Scientist: This site on Brucella dTDP-4-dehydrorhamnose 3,5-epimerase mixes greasy side chains with charged ones and polar strand backbone. How does a minibinder cover the grease while satisfying the polar groups?

The target is: MGAMTSDISVFDLRRIPLQGGDVLKGMVGSDSLSPEFGELYFSFIDCGYVKGWKRHNRMSSNLIVPVGTVKFVFIGENSDDRLEIISGEGAHRRISVPPGFWMAFSGLAKGPNLVVNIADIPHDDNEEDRKSLAAFEF

The starting binder is: DDDDDDTIRIDADDDPEDVLDAVMNLLANGGKNPDIVMVKSKKNPKKAIKALKAVMSSFGIKLEIEISDD

In silico complex, binder last:
């Protein structure tokens, strides 16, 4: 029984317009993350550029897109088991990704696109795999 | 030129402002597909969240995210 995309959860992040800067509100970690916080990373990605494919075999990820808009593709153990999620302007989401999925993502906004990942373990080269972009259709 | 998968690793337990500086430097270097800024804070997630909020504020976003029950 391997990684199945039905195990990926999507939670809304509420964006509240305010003068002087919008508020992006949600809960991270308290409802689905391990109590340990391992690392946080930021990844900028230009419109049309694709990063991936990368698979974490032990890390759980929480992905948010506070700036711009990003399309994510997740591929489970069966390469026909894929899930596409768009997060960012217009529909801010927290994507909770258990270990075992190939992931790639692409920027959709012409301005900056920012992906933030909040993960439960620190970086460890021994738990991650990589494949070329040609390995799966994006 | 090898511009993919470069990662800047920062220990936010020391100074969360270093995370903001690193992110802003990536953006200032032409905005090409930038490297990843990783922030480690196993013992103090509040410092990592503070760094995240500082980065978001530079984009005009007031981030209200709660981690655990703090």
């Amino acid at each position: 029984m391997g990684a199945m995309t039905s195990d990926i959860s999507v939670f809304d992040l509420r964006r509240i317009p305010l003068q002087g800067g919008d508020v992006l509100k949600g809960m991270v970690g308290s409802d689905s993350l391990s109590p340990e916080f391992g690392e946080l990373y930021f990844s900028f990605i230009d419109c049309g550029y694709v990063k991936g494919w990368k698979r974490h075999n032990r890390m759980s990820s929480n992905l948010i897109v506070p700036v711009g808009t990003v399309k994510f593709v997740f591929i489970g153990e069966n390469s026909d088991d894929r899930l596409e999620i768009i997060s960012g302007e217009g529909a801010h989401r927290r994507i909770s990704v258990p270990p075992g999925f190939w992931m790639a993502f692409s920027g959709l906004a012409k301005g900056p696109n920012l992906v933030v990942n909040i993960a439960d373990i620190p970086h460890d080269d021994n738990e991650e795999d990589r494949k070329s972009l040609a390995a799966f259709e994006f | 030129d090898d511009d993919d998968d470069d990662t800047i690793r920062i220990d936010a337990d020391d100074d969360p402002e270093d995370v903001l500086d690193a992110v802003m430097n990536l953006l200032a270097n032409g905005g090409k597909n930038p490297d990843i800024v990783m922030v480690k804070s196993k013992k103090n997630p509040k410092k990592a969240i503070k760094a995240l909020k500082a980065v978001m504020s530079s984009f005009g976003i007031k981030l209200e995210i709660e981690i655990s029950d703090d």

Colleague: It begins by laying two helices against the target's sheet and pairing its third strand with the target's backbone. All structures and binding outcomes here are computed, not measured. Each variant is compared with the baseline, the best design so far, and only improvements carry forward.

Scientist: Binder Pro34, in the second strand, rests on target Phe44. What would you anticipate from P34F?

Colleague: A predicted improvement, so it becomes the baseline. Phe34 keeps that contact and adds a backbone hydrogen bond to Phe44, while binder Lys32 pairs with target Ile45 and Asp46. Replacing proline frees a backbone NH, which probably extends the strand pairing.

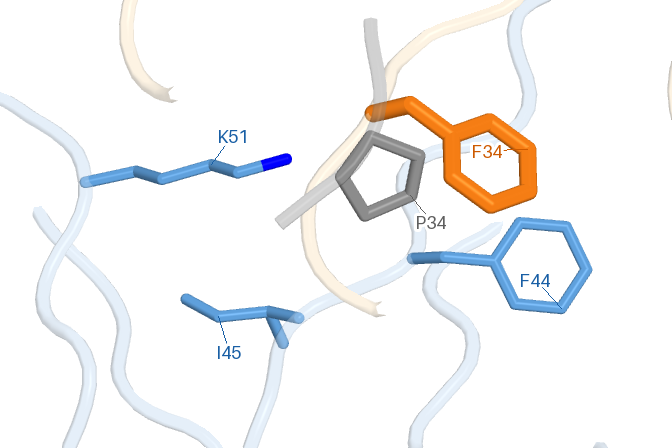
P34F beside target Phe44, Ile45 and Lys51, with the old side chain gray, the new orange and target residues blue. Only one of the repeated predictions is pictured each time, with dashes for its possible hydrogen bonds; a bond that most other predictions lack is treated as absent in the text.

Scientist: Phe59, in the binder's second helix, touches target Phe44, Val67 and Pro112. With F59R alone, would binding remain the same?

Colleague: No, it is predicted to fall sharply, with no reliable placement of the binder. This nonpolar patch probably cannot compensate for burying arginine's charge.

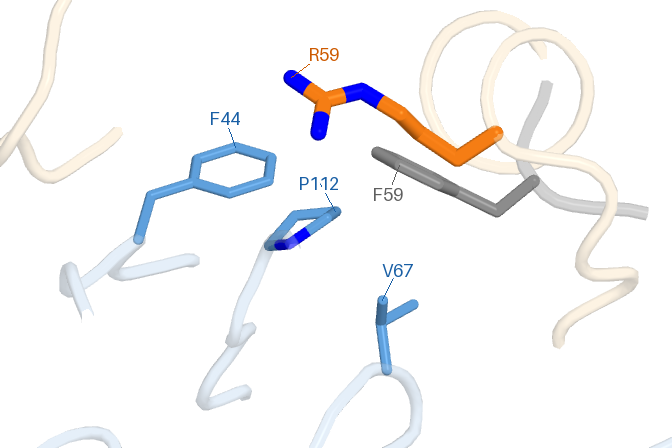
F59R beside target Phe44, Val67 and Pro112.

Scientist: In the binder's strands, Asp35 hydrogen-bonds to target Ser43 and forms a salt bridge with Lys51, while Ile61 touches target Arg15 and Pro66. Does D35Q with I61W hurt binding?

Colleague: Yes, severely in the prediction, and no convincing complex emerges. Losing the charge pair or introducing a bulky indole could each be responsible.

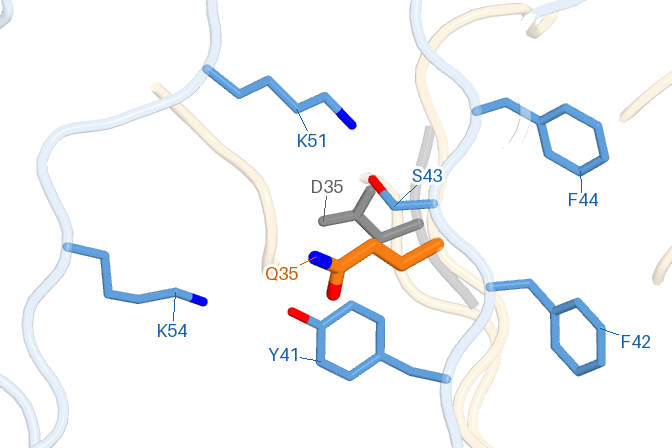
D35Q near target Tyr41, Ser43 and Lys51.

Scientist: Binder Leu52, in the second helix, contacts target Leu40, Phe42 and Val116, and binder loop residue Gly60 pairs with target Asp22. Is L52P with G60A worth synthesizing for tighter binding?

Colleague: No, predicted binding is far worse, and the binder's position becomes uncertain. Proline may break the helix, or alanine may strain a turn suited to glycine.

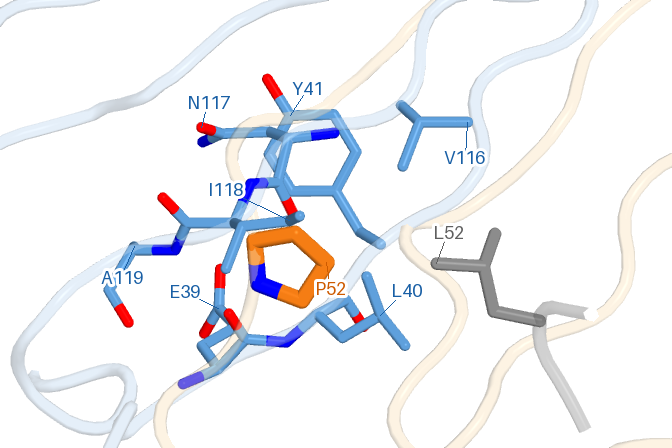
L52P, laid onto the earlier design's pose, near target Leu40, Val116 and Ile118.

Scientist: Binder loop residue Val39 only grazes target Gly38 and Pro122. Does V39T make the binder stick better?

Colleague: Yes, predicted binding improves, and the edit is kept. Thr39 just brushes target Gly38, Glu39 and His123, while contacts appear elsewhere, including binder Ile49 against target Leu33. A hydroxyl may suit this polar rim, though the local contacts explain little.

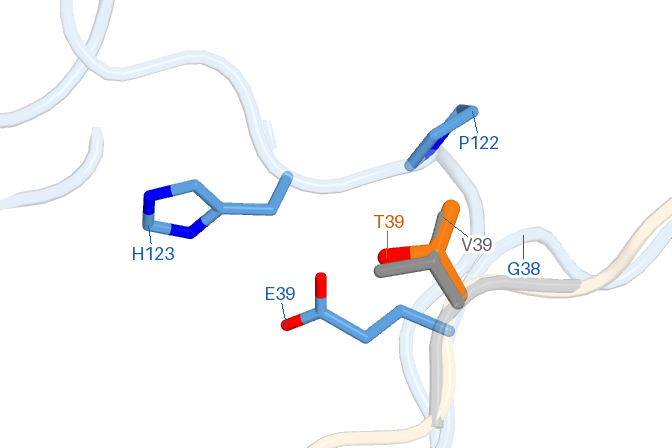
V39T among target Gly38, Glu39, Pro122 and His123.

Scientist: The binder's first helix touches target Phe44 through Leu27, and its third strand touches target Leu33 through Ile65. What do you expect from L27V with I65M?

Colleague: A decline in predicted binding. Val27 still reaches Phe44, but Met65 shifts to target Ile64 and Ile118, and neighboring hydrogen bonds to target Met27 and Gly29 disappear. Methionine may displace the strand, although L27V could contribute.

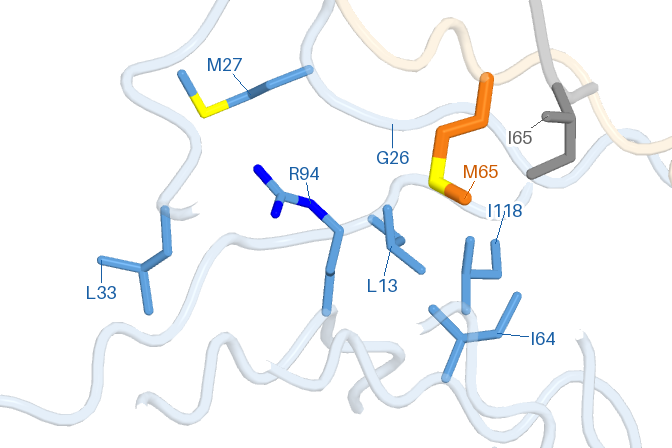
I65M near target Leu33, Ile64 and Ile118.

Scientist: Arg9, in the binder's first strand, touches target His123, and binder Asp35 engages target Ser43 and Lys51. Would binding hold steady with R9H and D35W?

Colleague: No, the computed loss is large, leaving no trustworthy bound arrangement. Removing Asp35's polar contacts is a plausible cause, but the edits cannot be separated.

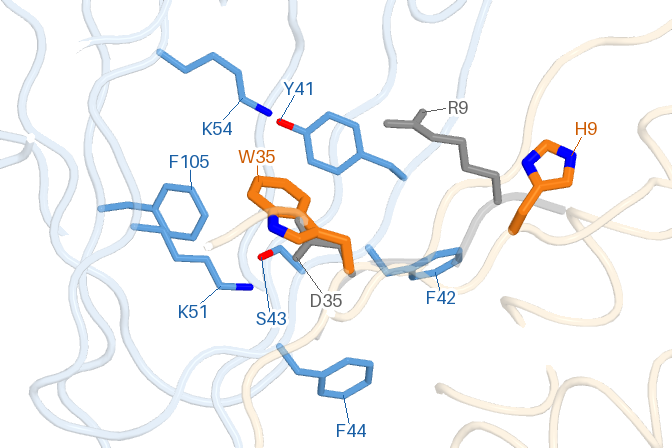
D35W and R9H, with target Tyr41, Ser43 and Lys51.

Scientist: Binder Asp1 has no steady contact, while binder loop residue Lys40 hydrogen-bonds to target Pro35 and Gly38 and touches Phe37. Does D1N with K40P hurt?

Colleague: No, the pair is predicted to help and joins the baseline. Asn1's backbone bonds to target Arg130, and Pro40 lies against Phe37 and Gly38 without lysine's hydrogen bonds. Proline may stiffen the loop, but either edit could supply the gain.

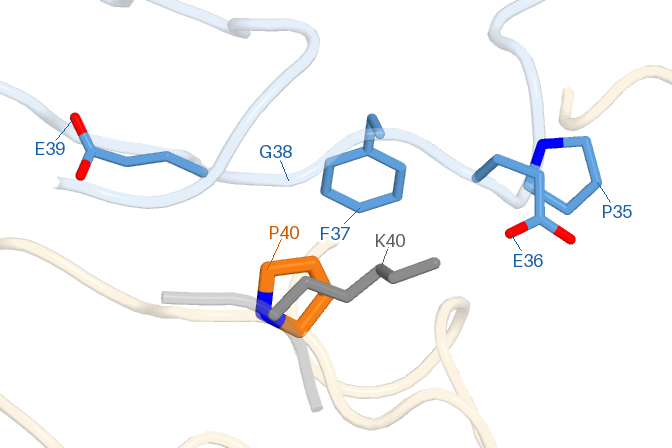
K40P beside target Pro35, Phe37 and Gly38.

Scientist: Ile67, in the binder's tail, touches target Pro35. Is I67L worth making?

Colleague: Probably not, since predicted binding is about unchanged. Leu67 meets target Leu33 and Phe37, while binder Ile49 loses Leu33, apparently an even trade.

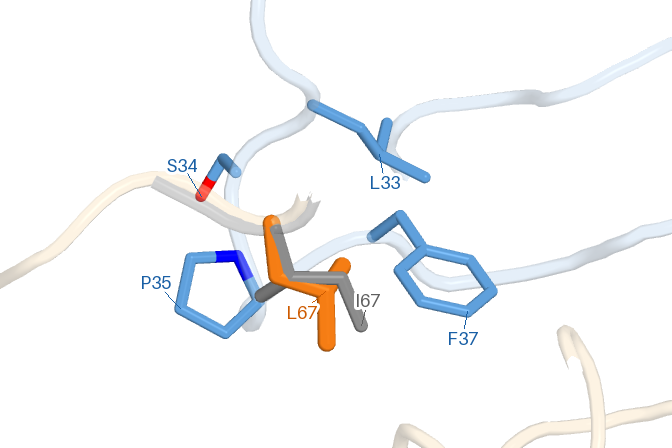
I67L beside target Leu33, Pro35 and Phe37.

Scientist: Binder Asp35 engages target Ser43 and Lys51, Val55 in the binder's second helix touches target Phe42, and binder Ile65 meets target Met27 and Leu33. Do D35L, V55L and I65V tighten binding?

Colleague: No, it is predicted to be much weaker. Leu35 touches target Tyr41 and Ser43 without the polar bonds, Leu55 adds target Phe44, and Val65 makes only glancing contact. Every variant replacing Asp35 has fared badly, suggesting its carboxylate matters, though none isolates it.

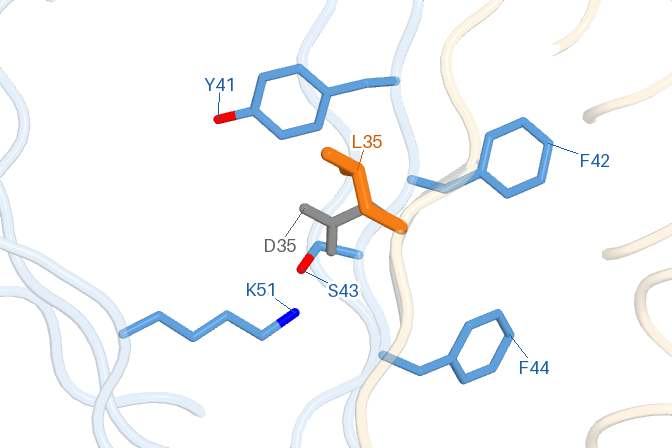
D35L near target Tyr41, Ser43 and Lys51.

Scientist: Binder Pro40 touches target Phe37 and Gly38. Lys62, in the binder's third strand, pairs with target Asp22 and Leu24 and touches Val23. What would P40M with K62H do?

Colleague: Lower predicted binding. Yet those contacts persist, Met40 adds a backbone bond to Gly38, and His62 bonds to target Gly20. The contacts don't explain the decline.

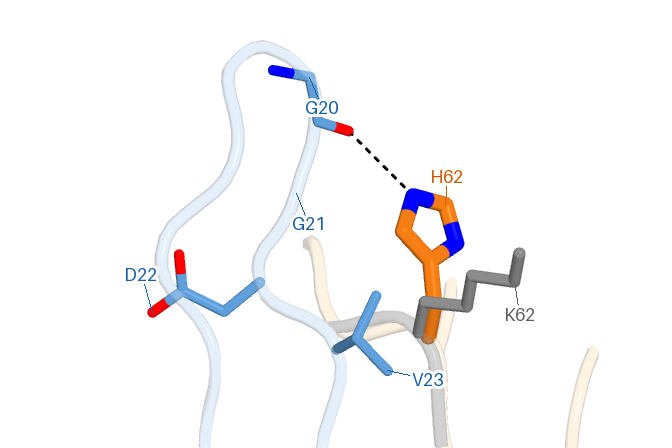
K62H beside target Gly20, Gly21, Asp22 and Val23.

Scientist: Binder loop residue Lys32 pairs with target Ile45 and Asp46 and leans on the latter. Would K32Y leave binding the same?

Colleague: No, modelled binding decreases. Tyr32 keeps the pairing but leans on target Pro112 instead, and binder Met38 loses target Phe42. Lysine's positive charge may better suit the nearby Asp46.

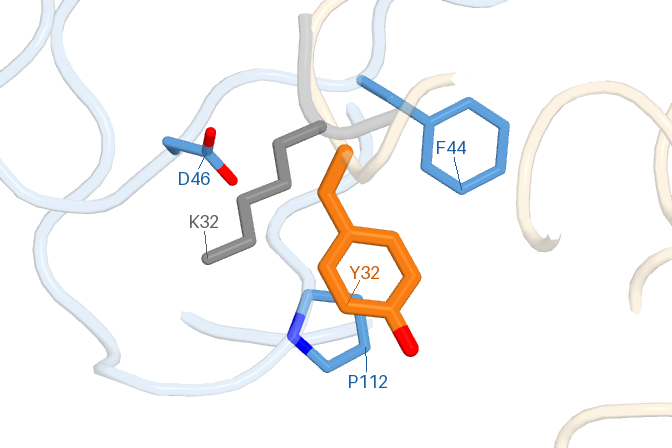
K32Y beside target Phe44, Asp46 and Pro112.

Scientist: Glu64, in the binder's third strand, pairs with target Leu24, Gly26 and Met27 and forms a salt bridge with Lys25. Does E64Q hurt?

Colleague: Yes, predicted binding weakens. Gln64 still touches target Val23 and Lys25 but loses the salt bridge and the Met27 bond. With shape nearly preserved, charge is the likely reason.

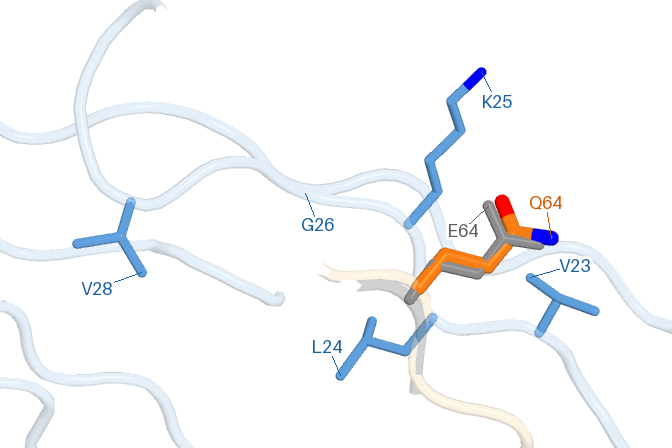
E64Q beside target Val23, Leu24, Lys25 and Gly26.

Scientist: Binder Pro40 touches target Phe37 and Gly38, binder Ile61 target Arg15 and Pro66, and binder Ile65 target Met27 and Leu33. Does combining P40V, I61V and I65V merit synthesis?

Colleague: Probably not, as computed binding is much the same. Val40 adds a backbone bond to Gly38, Val61 moves to target Leu24, and Val65 touches target Leu33 and Ile118. Binder Asn33 gains backbone pairing as Lys32 loses it, so the changes may cancel.

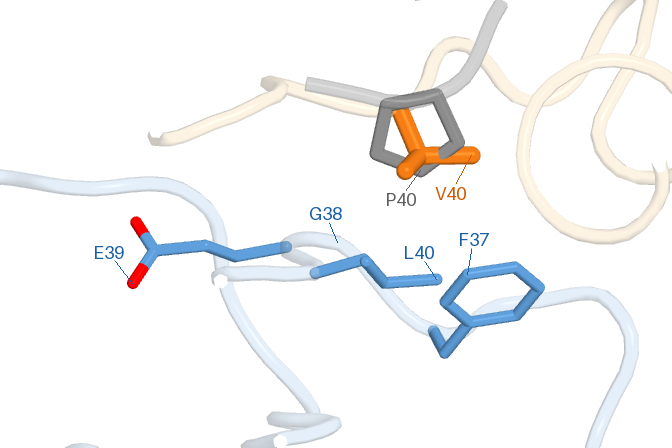
P40V beside target Phe37, Gly38 and Glu39.

Scientist: Ile49, in the binder's second helix, sits against target Leu33 and Phe37. Does I49P improve the grip?

Colleague: No, predicted binding is far worse. Pro49 retains only Phe37, and proline probably distorts the helix as well as covering less nonpolar surface.

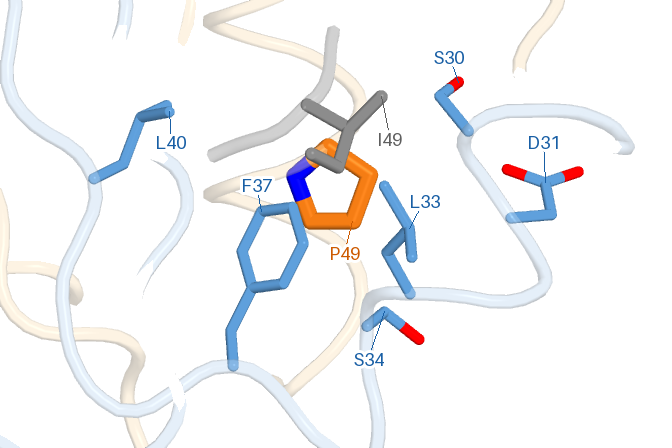
I49P near target Leu33, Phe37 and Leu40.

Scientist: Pro45, early in that helix, touches target Pro35. Binder Lys62 pairs with target Asp22 and Leu24, and the binder's tail pairs with target Leu33 through Ser68. What do you anticipate from P45A, K62E and S68A?

Colleague: A predicted improvement, so all three carry forward. Ala45 touches target Phe37, while Glu62 and Ala68 preserve the backbone bonds. Binder Thr39, Lys42 and Ile61 gain contacts with target Pro122, Pro35 and Leu24, respectively. The binder may settle more snugly, but no single edit can take credit.

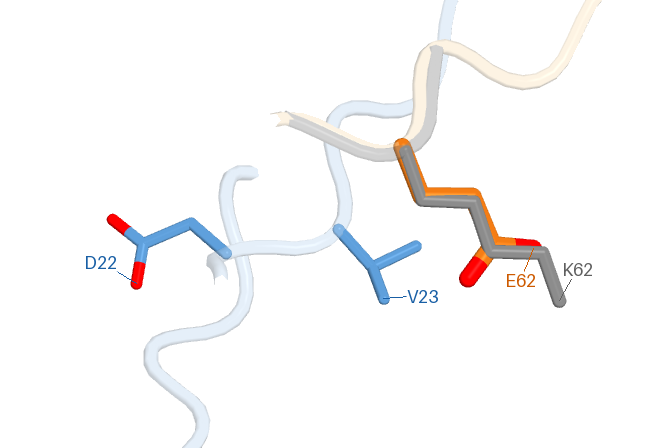
K62E beside target Asp22 and Val23.

Scientist: Binder Leu52 nestles among target Leu40, Phe42 and Val116, and binder Ala68 pairs with target Leu33. Would binding be unchanged by L52F with A68K?

Colleague: No, it is predicted to drop steeply. Phe52 keeps the same neighbors, and Lys68 keeps its pairing and adds target Ser32. The ring may crowd the site, but the contacts don't establish that.

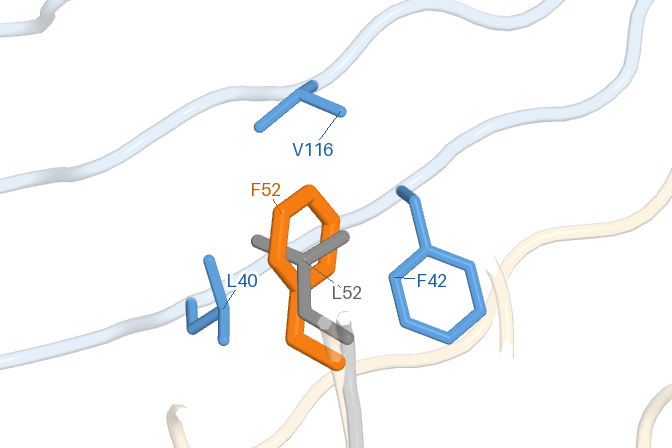
L52F among target Leu40, Phe42 and Val116.

Scientist: Binder loop residue Asp5 hydrogen-bonds to target Tyr49. In the binder's helices, Val23 touches target Phe44 and Ala51 has no steady partner. Do D5E, V23I and A51T hurt?

Colleague: No, predicted binding is essentially unchanged, so the baseline stays. Glu5 loses Tyr49, Ile23 keeps Phe44, and Thr51 remains unengaged. That hydrogen bond may be dispensable.

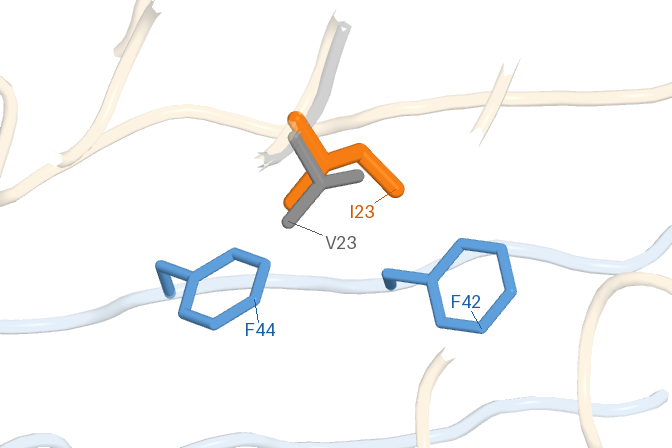
V23I beside target Phe42 and Phe44.

Scientist: Binder loop residue Asp3 forms a salt bridge with target Arg130, and binder Ala45 touches target Phe37. Is D3Q with A45I worth synthesizing?

Colleague: No, it is expected to bind far worse. Gln3 loses its partner, while Ile45 adds target Pro35 and binder Lys42 loses it. Lost charge, crowding or both could be responsible.

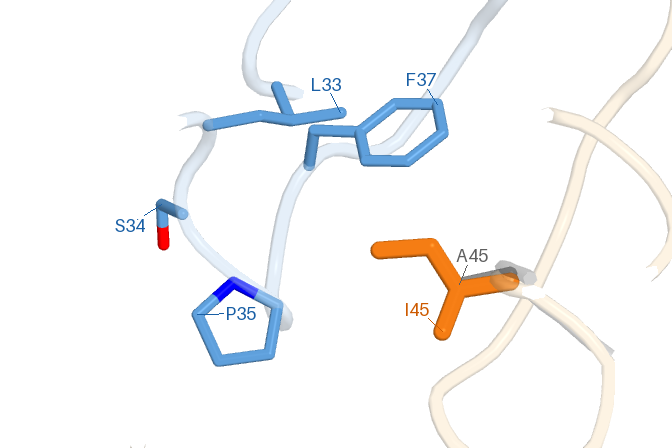
A45I beside target Leu33, Pro35 and Phe37.

Scientist: Which design comes out best overall?

Colleague: The one carrying D1N, P34F, V39T, K40P, P45A, K62E and S68A. It is predicted to bind far better than the start, with a confidently modelled interface.

Its sequence is: NDDDDDTIRIDADDDPEDVLDAVMNLLANGGKNFDIVMTPSKKNAKKAIKALKAVMSSFGIELEIEIADD

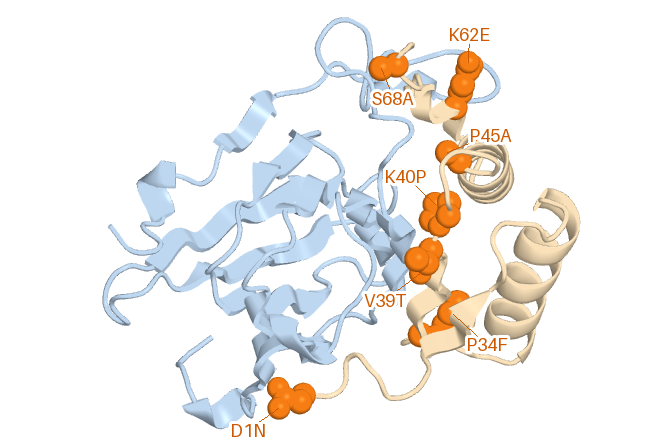
The final complex, with the target pale blue, the binder pale orange and side chains differing from the start as orange spheres.

Scientist: So what does this target want from a binder?

Colleague: The predictions favor backbone pairing along binder positions 32 to 38 and 60 to 68, with phenylalanine over proline at 34. They favor nonpolar side chains on the second helix: Ile49 against target Leu33 and Phe37, Leu52 against target Leu40, Phe42 and Val116, and Phe59 against target Phe44, Val67 and Pro112. They also favor acids facing the target's bases, most clearly binder Glu64 opposite Lys25, probably Asp35 opposite Lys51, and possibly Asp3 opposite Arg130.

They argue against arginine at binder position 59, tyrosine at 32 and proline within the second helix, although the loop accepts proline at 40. Extra bulk at 45 or 52 also looks risky, but that evidence comes only from combined edits.